The target, a MarR family transcriptional regulator from Streptococcus (possibly a single domain of it), had the sequence: MPKTVQEILDSRLFFAIKKLNRALDKLYEEVFQKVGLSPSQSSILIILEMENGKLHKELAKLLGVTAPTLTKMIEKLVRKGLVEIICEGRTKHVYLTDKGRKLTPQIRQAHAEVRQLFNKAVEYYPENLVDEINKITQQLKFCD

The starting design, a 74-residue minibinder, had the sequence: GSSGPSSSDLEMMLEYLEDFLEDDLDQLAWLQRRLAEAAGSDPDYREEIIAKIEDVLREIRSLRAMIAQVRAQQ

Here is the predicted structure of the unmutated complex.
């Protein structure tokens, strides 16, 4: 329960980020509905198109998700025939299938559409915004 | 002890809390539409939406309680 103006001000960042995340989510979801994959699942296919055979650990880190969350996402993509997992020694590598590769043009078009809608709606965008958010995020990861 | 916030502070707190509540209510409506559109889709996807709805509902209840408490101080 906030008791001071400073406590309210301290929570403004949390609420602002939450609202921005929801606005971005809605924008991406509305565009990606026609793709039949979530934006996160779609990102997996694009990443694999650029660097096929990536380690499961590397994908989880790039996507900012836990290993169990990524496992669940990959299992869904495997069931759809879009990726496959190949064990090479002690590691799991994820490969884009031919069926998955056939979806990447549609995914790229969806990203372009999001970019167009974002640019049309957002007139002001601070040049360092992403960098500053990433710096804060990194500092919070070392806070136990 | 609550020699508390000024009248201006209370107005600022309410404005912020009510903005957050409005956003939560919009999010709830959006999630409910997504759940309806997901009928017959992947059960894991539907369960994720349901979990988000439950989280938003808990948050709405908390925000309403906080707003009521701040209004009682006006």

The site ran from the target's N-terminus along a helical surface bearing nonpolar residues (Val5, Ile8, Leu9, Phe15), basic residues (Arg12, Lys18, Lys19, Arg22, Lys26) and acidic residues (Asp25, Glu29), and reached a basic patch at Lys76, Arg79 and Lys80. The binder laid its first helix along this surface, with further contacts from its second. Each trial mutated the best design so far, called the template. All structures, and all gains, losses and neutral outcomes, were computed rather than measured.

Trial 1 changed Tyr16 to Thr, Asp19 to Glu and Glu59 to Tyr, and performed on a par with the starting design in silico. The binder shifted, giving up the salt bridges from position 19 to target Lys19 and from position 59 to target Lys18 and Arg22. Its Tyr59 lay against target Phe14 and Lys18 instead, perhaps compensating. The starting design remained the template.

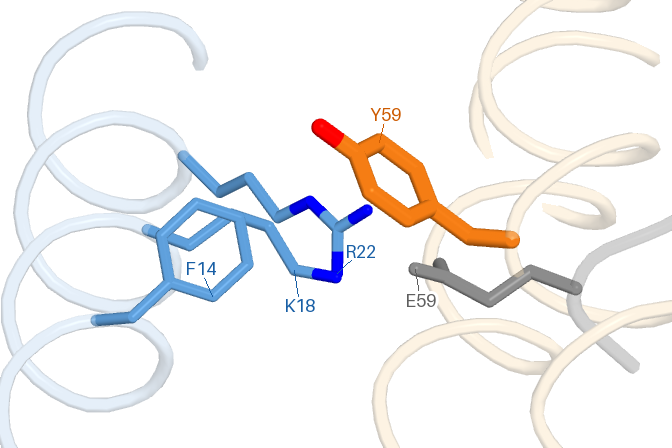
Glu59 to Tyr beside target Phe14, Lys18 and Arg22, with the old side chain gray, the new one orange and target residues blue. Here and below, any dashes link polar atoms that lie close in one sampled model; the text goes by what most predictions agree on, which may be fewer bonds.

Trial 2, comprising Pro5 to Leu, Met13 to Trp and Glu37 to Ala, was favored by the calculation. In the binder's N-terminal loop, Leu5 met target Lys3, Thr4, Val5 and Ile8, where proline had made no lasting contact. On the first helix, Met13 had only grazed target Ile8, whereas Trp13 covered target Pro2, Ile8, Ser11 and Phe15. Binder Ala37 had no steady partner. Greater nonpolar burial probably explained the gain, although no mutation was tested alone. This variant became the template.

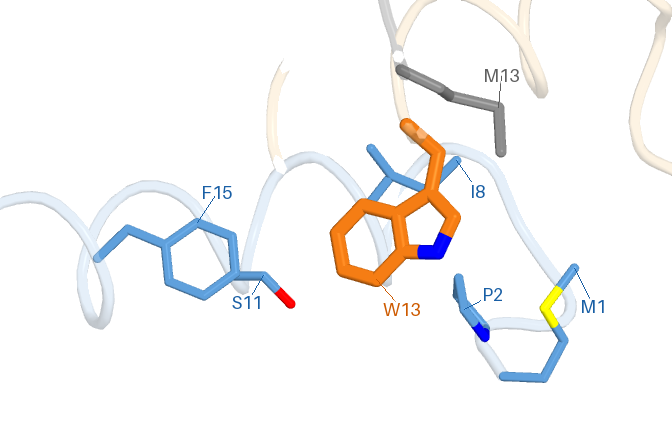
Met13 to Trp among target Pro2, Ile8, Ser11 and Phe15.

In trial 3, Arg34 to Ala, Asp44 to Ser and Tyr45 to Phe were strongly disfavored. The binder could no longer be placed reliably on the target. Removing the salt bridges from binder Arg34 to target Glu29 and from binder Asp44 to target Arg79 may have contributed.

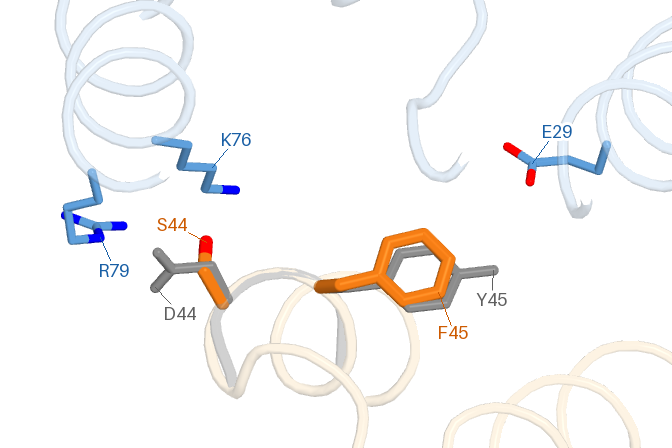
Asp44 to Ser and Tyr45 to Phe, overlaid on the template's pose near target Glu29, Lys76 and Arg79.

Trial 4 combined Leu5 to Val, Met12 to Leu and Asp44 to Tyr, and underperformed in silico. The binder's shorter Val5 no longer reached target Val5 or Ile8, and Leu12 lost methionine's contacts with target Ile8 and Leu9. Binder Tyr44 rested on target Lys76, with no charge to pair with target Arg79. Any of these losses could have mattered.

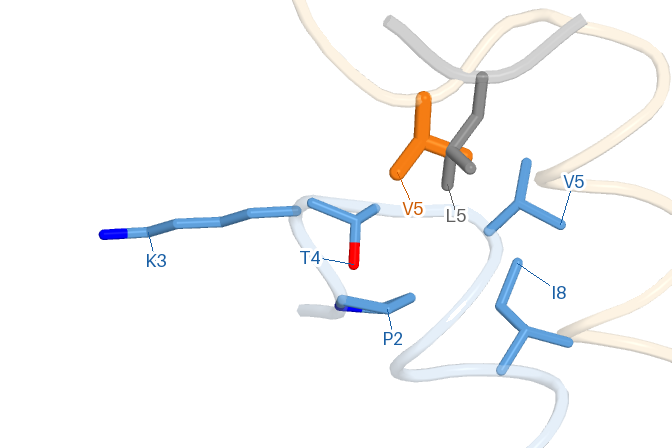
Leu5 to Val beside target Lys3, Thr4, Val5 and Ile8.

Asp44 to Ala, Gln69 to Arg and Gln73 to Arg, made together in trial 5, were disfavored by the calculation. On the second helix, Ala44 gave up the salt bridge to target Arg79, while contact with target Met1 largely passed from position 69 to 73. Each mutation made the binder more positive, which plausibly suited this basic site poorly.

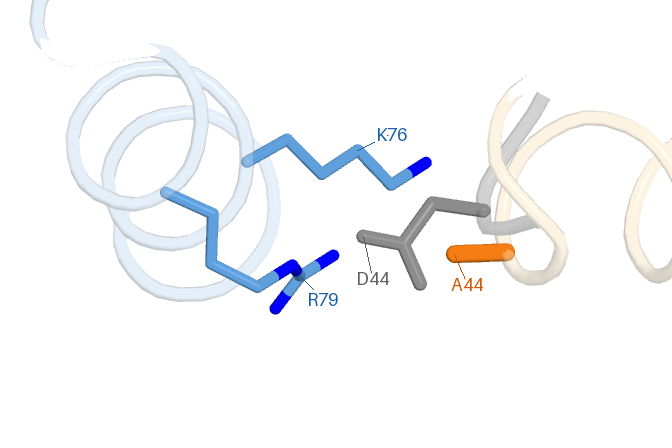
Asp44 to Ala facing target Lys76 and Arg79.

Trial 6 introduced Asp26 to His, Asp44 to Ser and Tyr45 to Gln, and underperformed by a wide margin. No dependable binding geometry emerged. As in trial 3, binder Asp44 and Tyr45 had been replaced together, suggesting that this part of the second helix helped to position the binder.

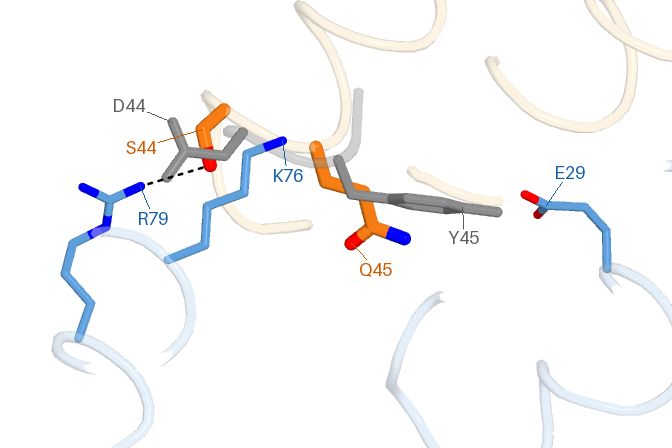
Asp44 to Ser and Tyr45 to Gln with target Glu29, Lys76 and Arg79.

With Asp9 to Asn, Asp24 to Glu and Asp44 to Glu, trial 7 was disfavored. Binder Glu24 and Glu44 kept the salt bridges to target Arg22 and Arg79, respectively, but Asn9 only brushed target Val5, and binder Asp23 switched its ionic pairing from target Arg22 to Lys19. Preserving charge at positions 24 and 44 was apparently not enough.

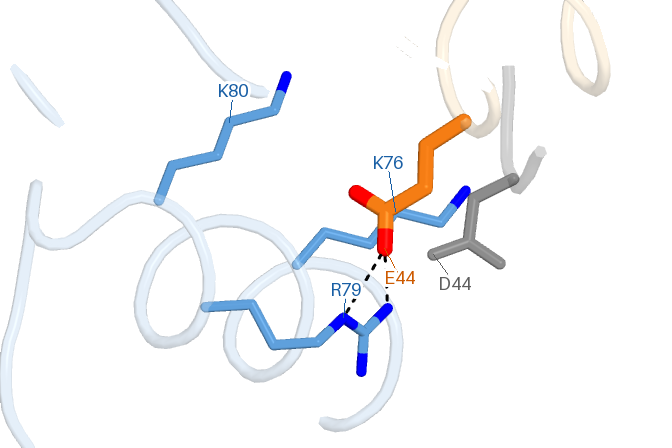
Asp44 to Glu near target Lys76, Arg79 and Lys80.

Trial 8 changed Tyr16 to Phe, Asp24 to Ser and Gln27 to Tyr, and greatly outperformed the template in silico. On the first helix, Phe16 retained the contacts with target Ile8, Arg12 and Phe15, and Ser24 replaced a salt bridge to target Arg22 with a hydrogen bond. Where glutamine had met only target Arg22, Tyr27 also lay against target Lys26 and hydrogen-bonded to target Asp25. Binder Phe20 now reached target Arg22, and binder Lys52 paired with target Asp25 and Glu29, although binder Arg34 lost its bridge to the latter. Aromatic rings can pack well on the aliphatic stems of arginine and lysine, which may explain part of the joint gain. All three mutations entered the template.

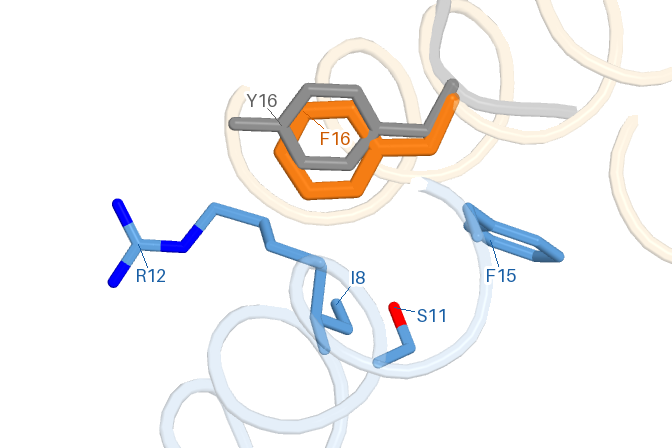
Tyr16 to Phe among target Ile8, Ser11, Arg12 and Phe15.

In trial 9, Phe16 to Val, Asp26 to Glu and Gln32 to Arg were neither favored nor disfavored, and were not retained. Binder Val16 still contacted target Arg12 and Phe15, though not Ile8, and the other new side chains had no steady partners. As in trial 1, a ring at position 16 appeared dispensable.

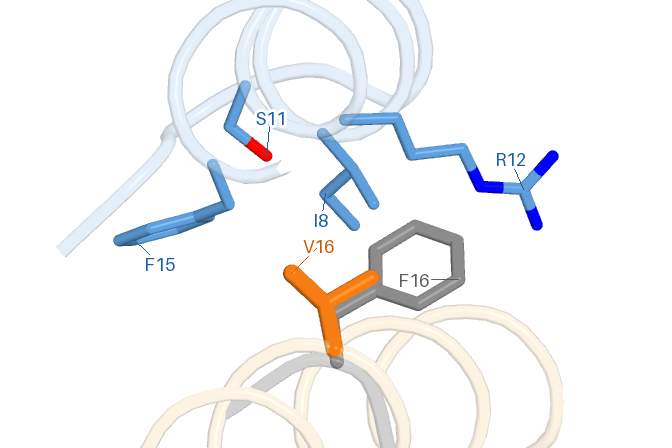
Phe16 to Val among target Ile8, Ser11, Arg12 and Phe15.

Trial 10, carrying Leu5 to Ala, Tyr45 to Arg and Lys52 to Arg, underperformed in silico. Binder Arg52 preserved the salt bridges to target Asp25 and Glu29, and binder Arg45 also paired with the latter. Ala5, however, lost leucine's hold on the target's N-terminal segment, a likely cost given the similar outcome with valine.

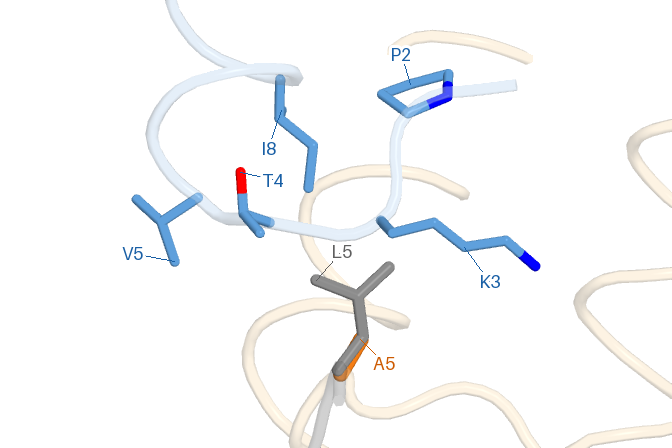
Leu5 to Ala beside target Lys3, Thr4, Val5 and Ile8.

Trial 11 made Phe20 to Glu, Trp30 to Asn and Ala38 to Ser, a set the calculation strongly disfavored. Binder Phe20 had spanned target Phe15, Lys18, Lys19 and Arg22, of which glutamate kept only Phe15 and, through a salt bridge, Lys19. Binder Asn30 retained target Lys26 but lost Glu29. The new ion pair seemingly could not replace the broad aromatic surfaces.

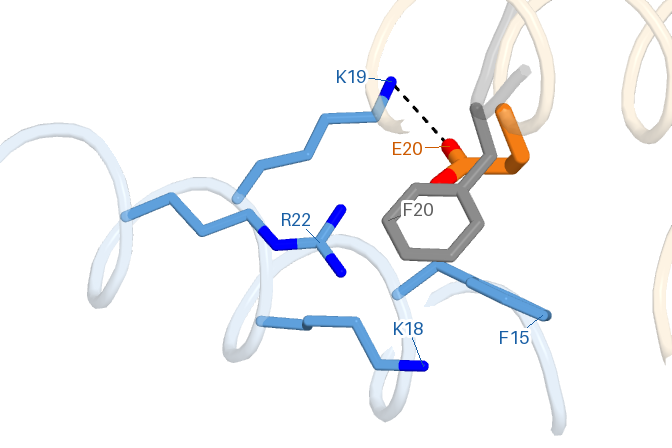
Phe20 to Glu with target Phe15, Lys18, Lys19 and Arg22.

Arg34 to Tyr, Ala37 to Thr and Gln73 to Ile left trial 12 roughly level with the template, which was kept. Binder Tyr34 maintained contact with target Gln33, lay against target Glu29 and hydrogen-bonded to its backbone, while positions 37 and 73 stayed marginal. This edge of the interface seemed to accept either arginine or tyrosine.

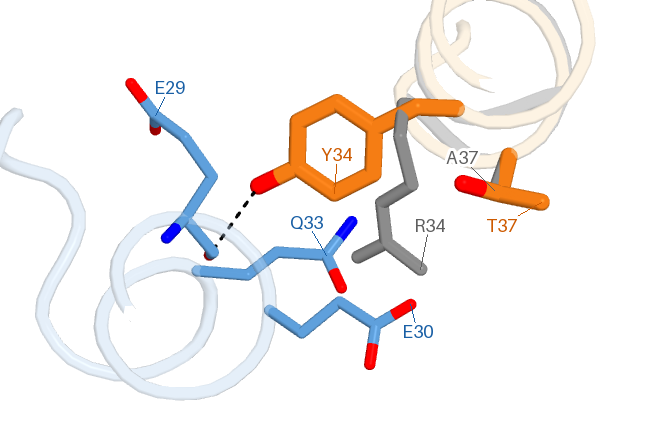
Arg34 to Tyr and Ala37 to Thr near target Glu29, Glu30 and Gln33.

Trial 13 combined Trp13 to Val, Leu17 to Met and Glu48 to Leu, and underperformed severely. Binder Val13 met target Val5 and Leu9 instead of the surface tryptophan had covered, and Met17 reached target Ile8. The binder moved, and its Leu5 parted from target Lys3, Thr4 and Ile8, suggesting that the large indole ring had held this end in register.

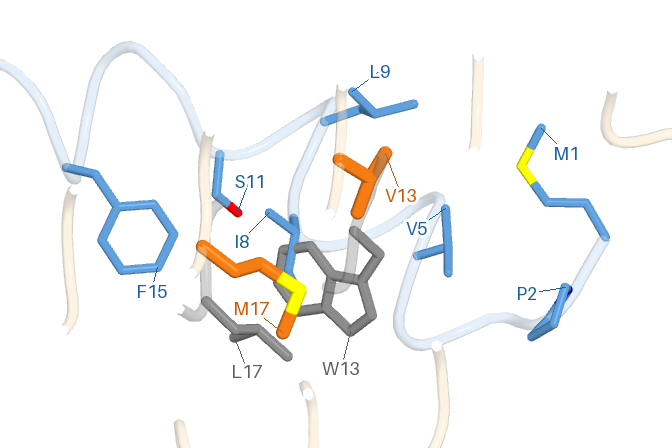
Trp13 to Val and Leu17 to Met with target Val5, Ile8, Leu9 and Phe15.

In trial 14, Phe20 to Arg, Ala38 to Gln and Gln69 to Val were disfavored. Binder Arg20 kept only target Phe15, and positions 38 and 69 made little or no contact. A cation beside target Lys18, Lys19 and Arg22 may have been repelled, but since the glutamate variant also underperformed, lost aromatic packing was the simpler explanation.

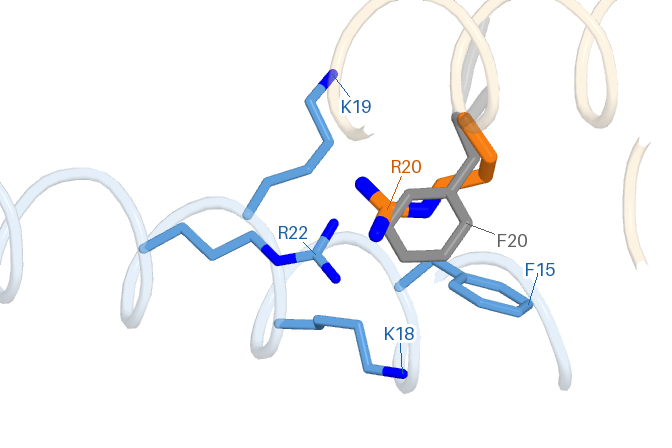
Phe20 to Arg with target Phe15, Lys18, Lys19 and Arg22.

Trial 15 introduced Trp13 to Ser, Asp42 to Tyr and Glu48 to Ser, and was heavily disfavored by the calculation. Binder Ser13 merely skimmed target Val5, Ile8 and Leu9, and binder Leu5 lost the same contacts as in trial 13, again pointing to a need for bulk at position 13. In the loop between the helices, Tyr42 traded a salt bridge to target Lys80 for packing against target Gly36 and Lys80.

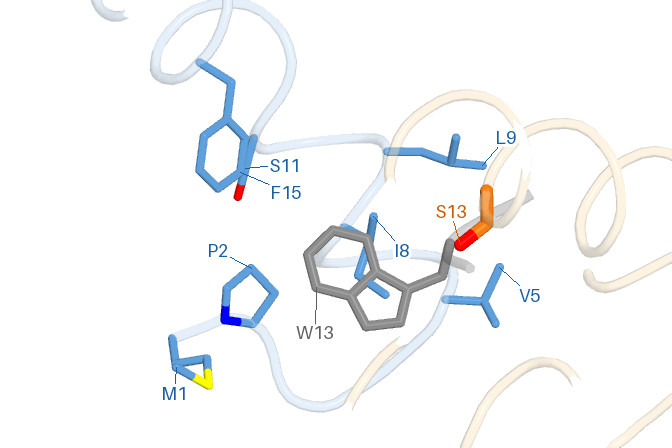
Trp13 to Ser with target Val5, Ile8, Leu9 and Phe15.

With Leu17 to Ala, Asp44 to Asn and Lys52 to Leu, trial 16 underperformed in silico. Binder Asn44 still touched target Lys76 but lacked aspartate's salt bridges to target Arg79 and Lys80, and Leu52 lost those to target Asp25 and Glu29. Position 17 remained marginal, so reduced charge complementarity along the second helix was the likelier cause.

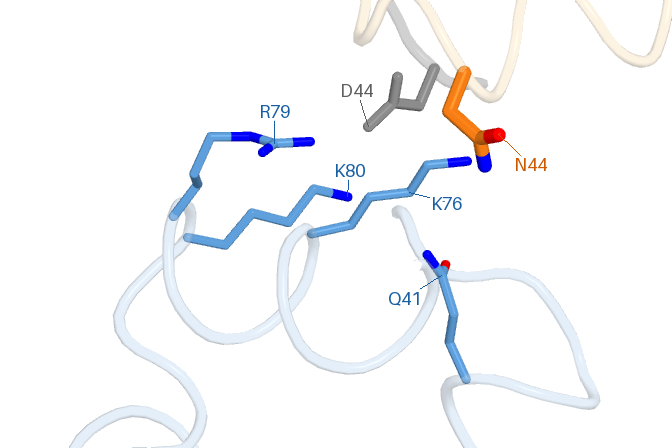
Asp44 to Asn near target Gln41, Lys76, Arg79 and Lys80.

Trial 17 changed Asp26 to Glu, Trp30 to Ile and Gln73 to Leu, and greatly underperformed the template. Binder Trp30 had lain across target Lys26 and Glu29, whereas isoleucine scarcely reached the latter. Binder Glu26 paired with target Lys26 and Leu73 met target Val5, but the binder shifted and its Leu5 lost contacts. Because Glu26 had been tolerated in trial 9, removal of the tryptophan seemed the more probable cause.

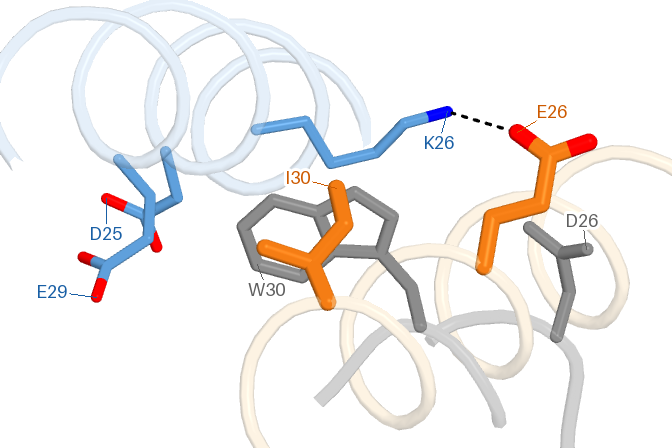
Trp30 to Ile and Asp26 to Glu facing target Asp25, Lys26 and Glu29.

In trial 18, Asp26 to Gln, Glu59 to Asp and Gln69 to Glu made no appreciable difference in silico and were not carried forward. Although shorter, binder Asp59 maintained the salt bridges to target Lys18 and Arg22. Binder Gln26 had no steady partner, and Glu69 rested on target Met1 without evident benefit.

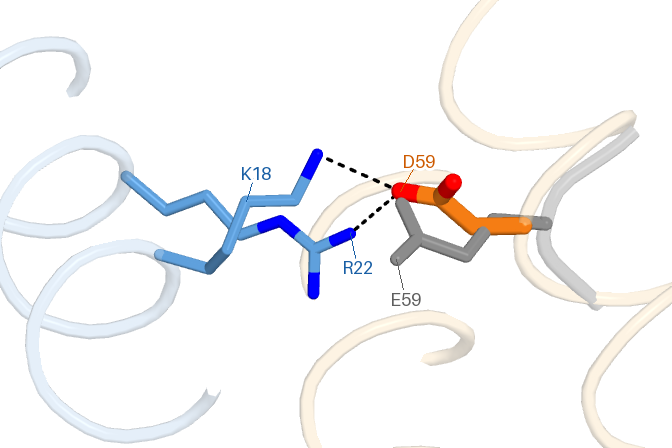
Glu59 to Asp facing target Lys18 and Arg22.

Trial 19, comprising Met12 to Glu, Trp13 to Gln and Val56 to Thr, was strongly disfavored. Binder Glu12 exchanged packing on target Ile8 and Leu9 for a salt bridge to target Arg12, and Gln13 contacted only target Leu9. Binder Leu5 and Asp9 also lost contacts. Polar side chains appeared to be poor substitutes on this largely nonpolar patch.

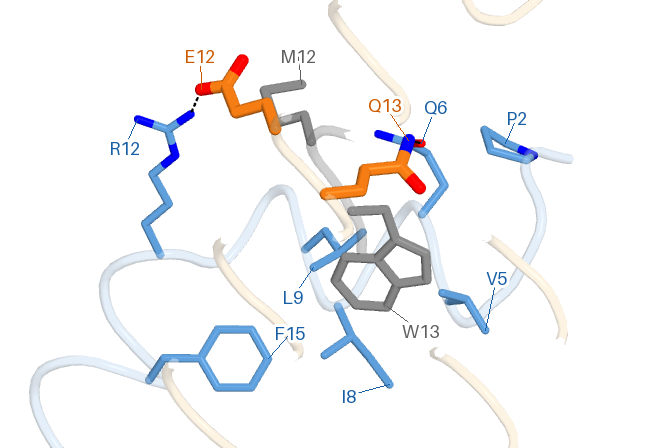
Trp13 to Gln and Met12 to Glu with target Ile8, Leu9, Arg12 and Phe15.

The best design overall came from trial 8 and carried Pro5 to Leu, Met13 to Trp, Tyr16 to Phe, Asp24 to Ser, Gln27 to Tyr and Glu37 to Ala. It far outperformed the starting design in silico, and its interface was predicted with confidence.

Its sequence was: GSSGLSSSDLEMWLEFLEDFLEDSLDYLAWLQRRLAAAAGSDPDYREEIIAKIEDVLREIRSLRAMIAQVRAQQ

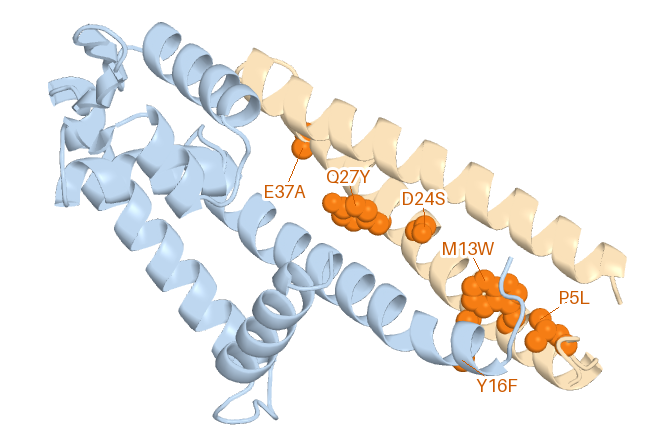
The final complex, with the target pale blue, the binder pale orange and side chains that differ from the start as orange spheres.

Because mutations came in groups, preferences at single positions remained inferences. The predictions favored large nonpolar side chains against the target's N-terminal region, supplied by binder Leu5, Met12 and especially Trp13. Further along, they favored the aromatic binder residues Phe20, Tyr27 and Trp30, laid over target Phe15 and the stems of the charged target residues from Lys18 to Glu29. On the second helix they favored complementary charges, with Asp44 facing target Arg79 and Lys80, and Lys52 facing target Asp25 and Glu29. Binder positions 16 and 59 tolerated varied side chains. The changes to avoid, according to the predictions, were shortening Leu5, replacing Trp13, Phe20 or Trp30 with smaller or charged residues, and altering Asp44, particularly together with Tyr45.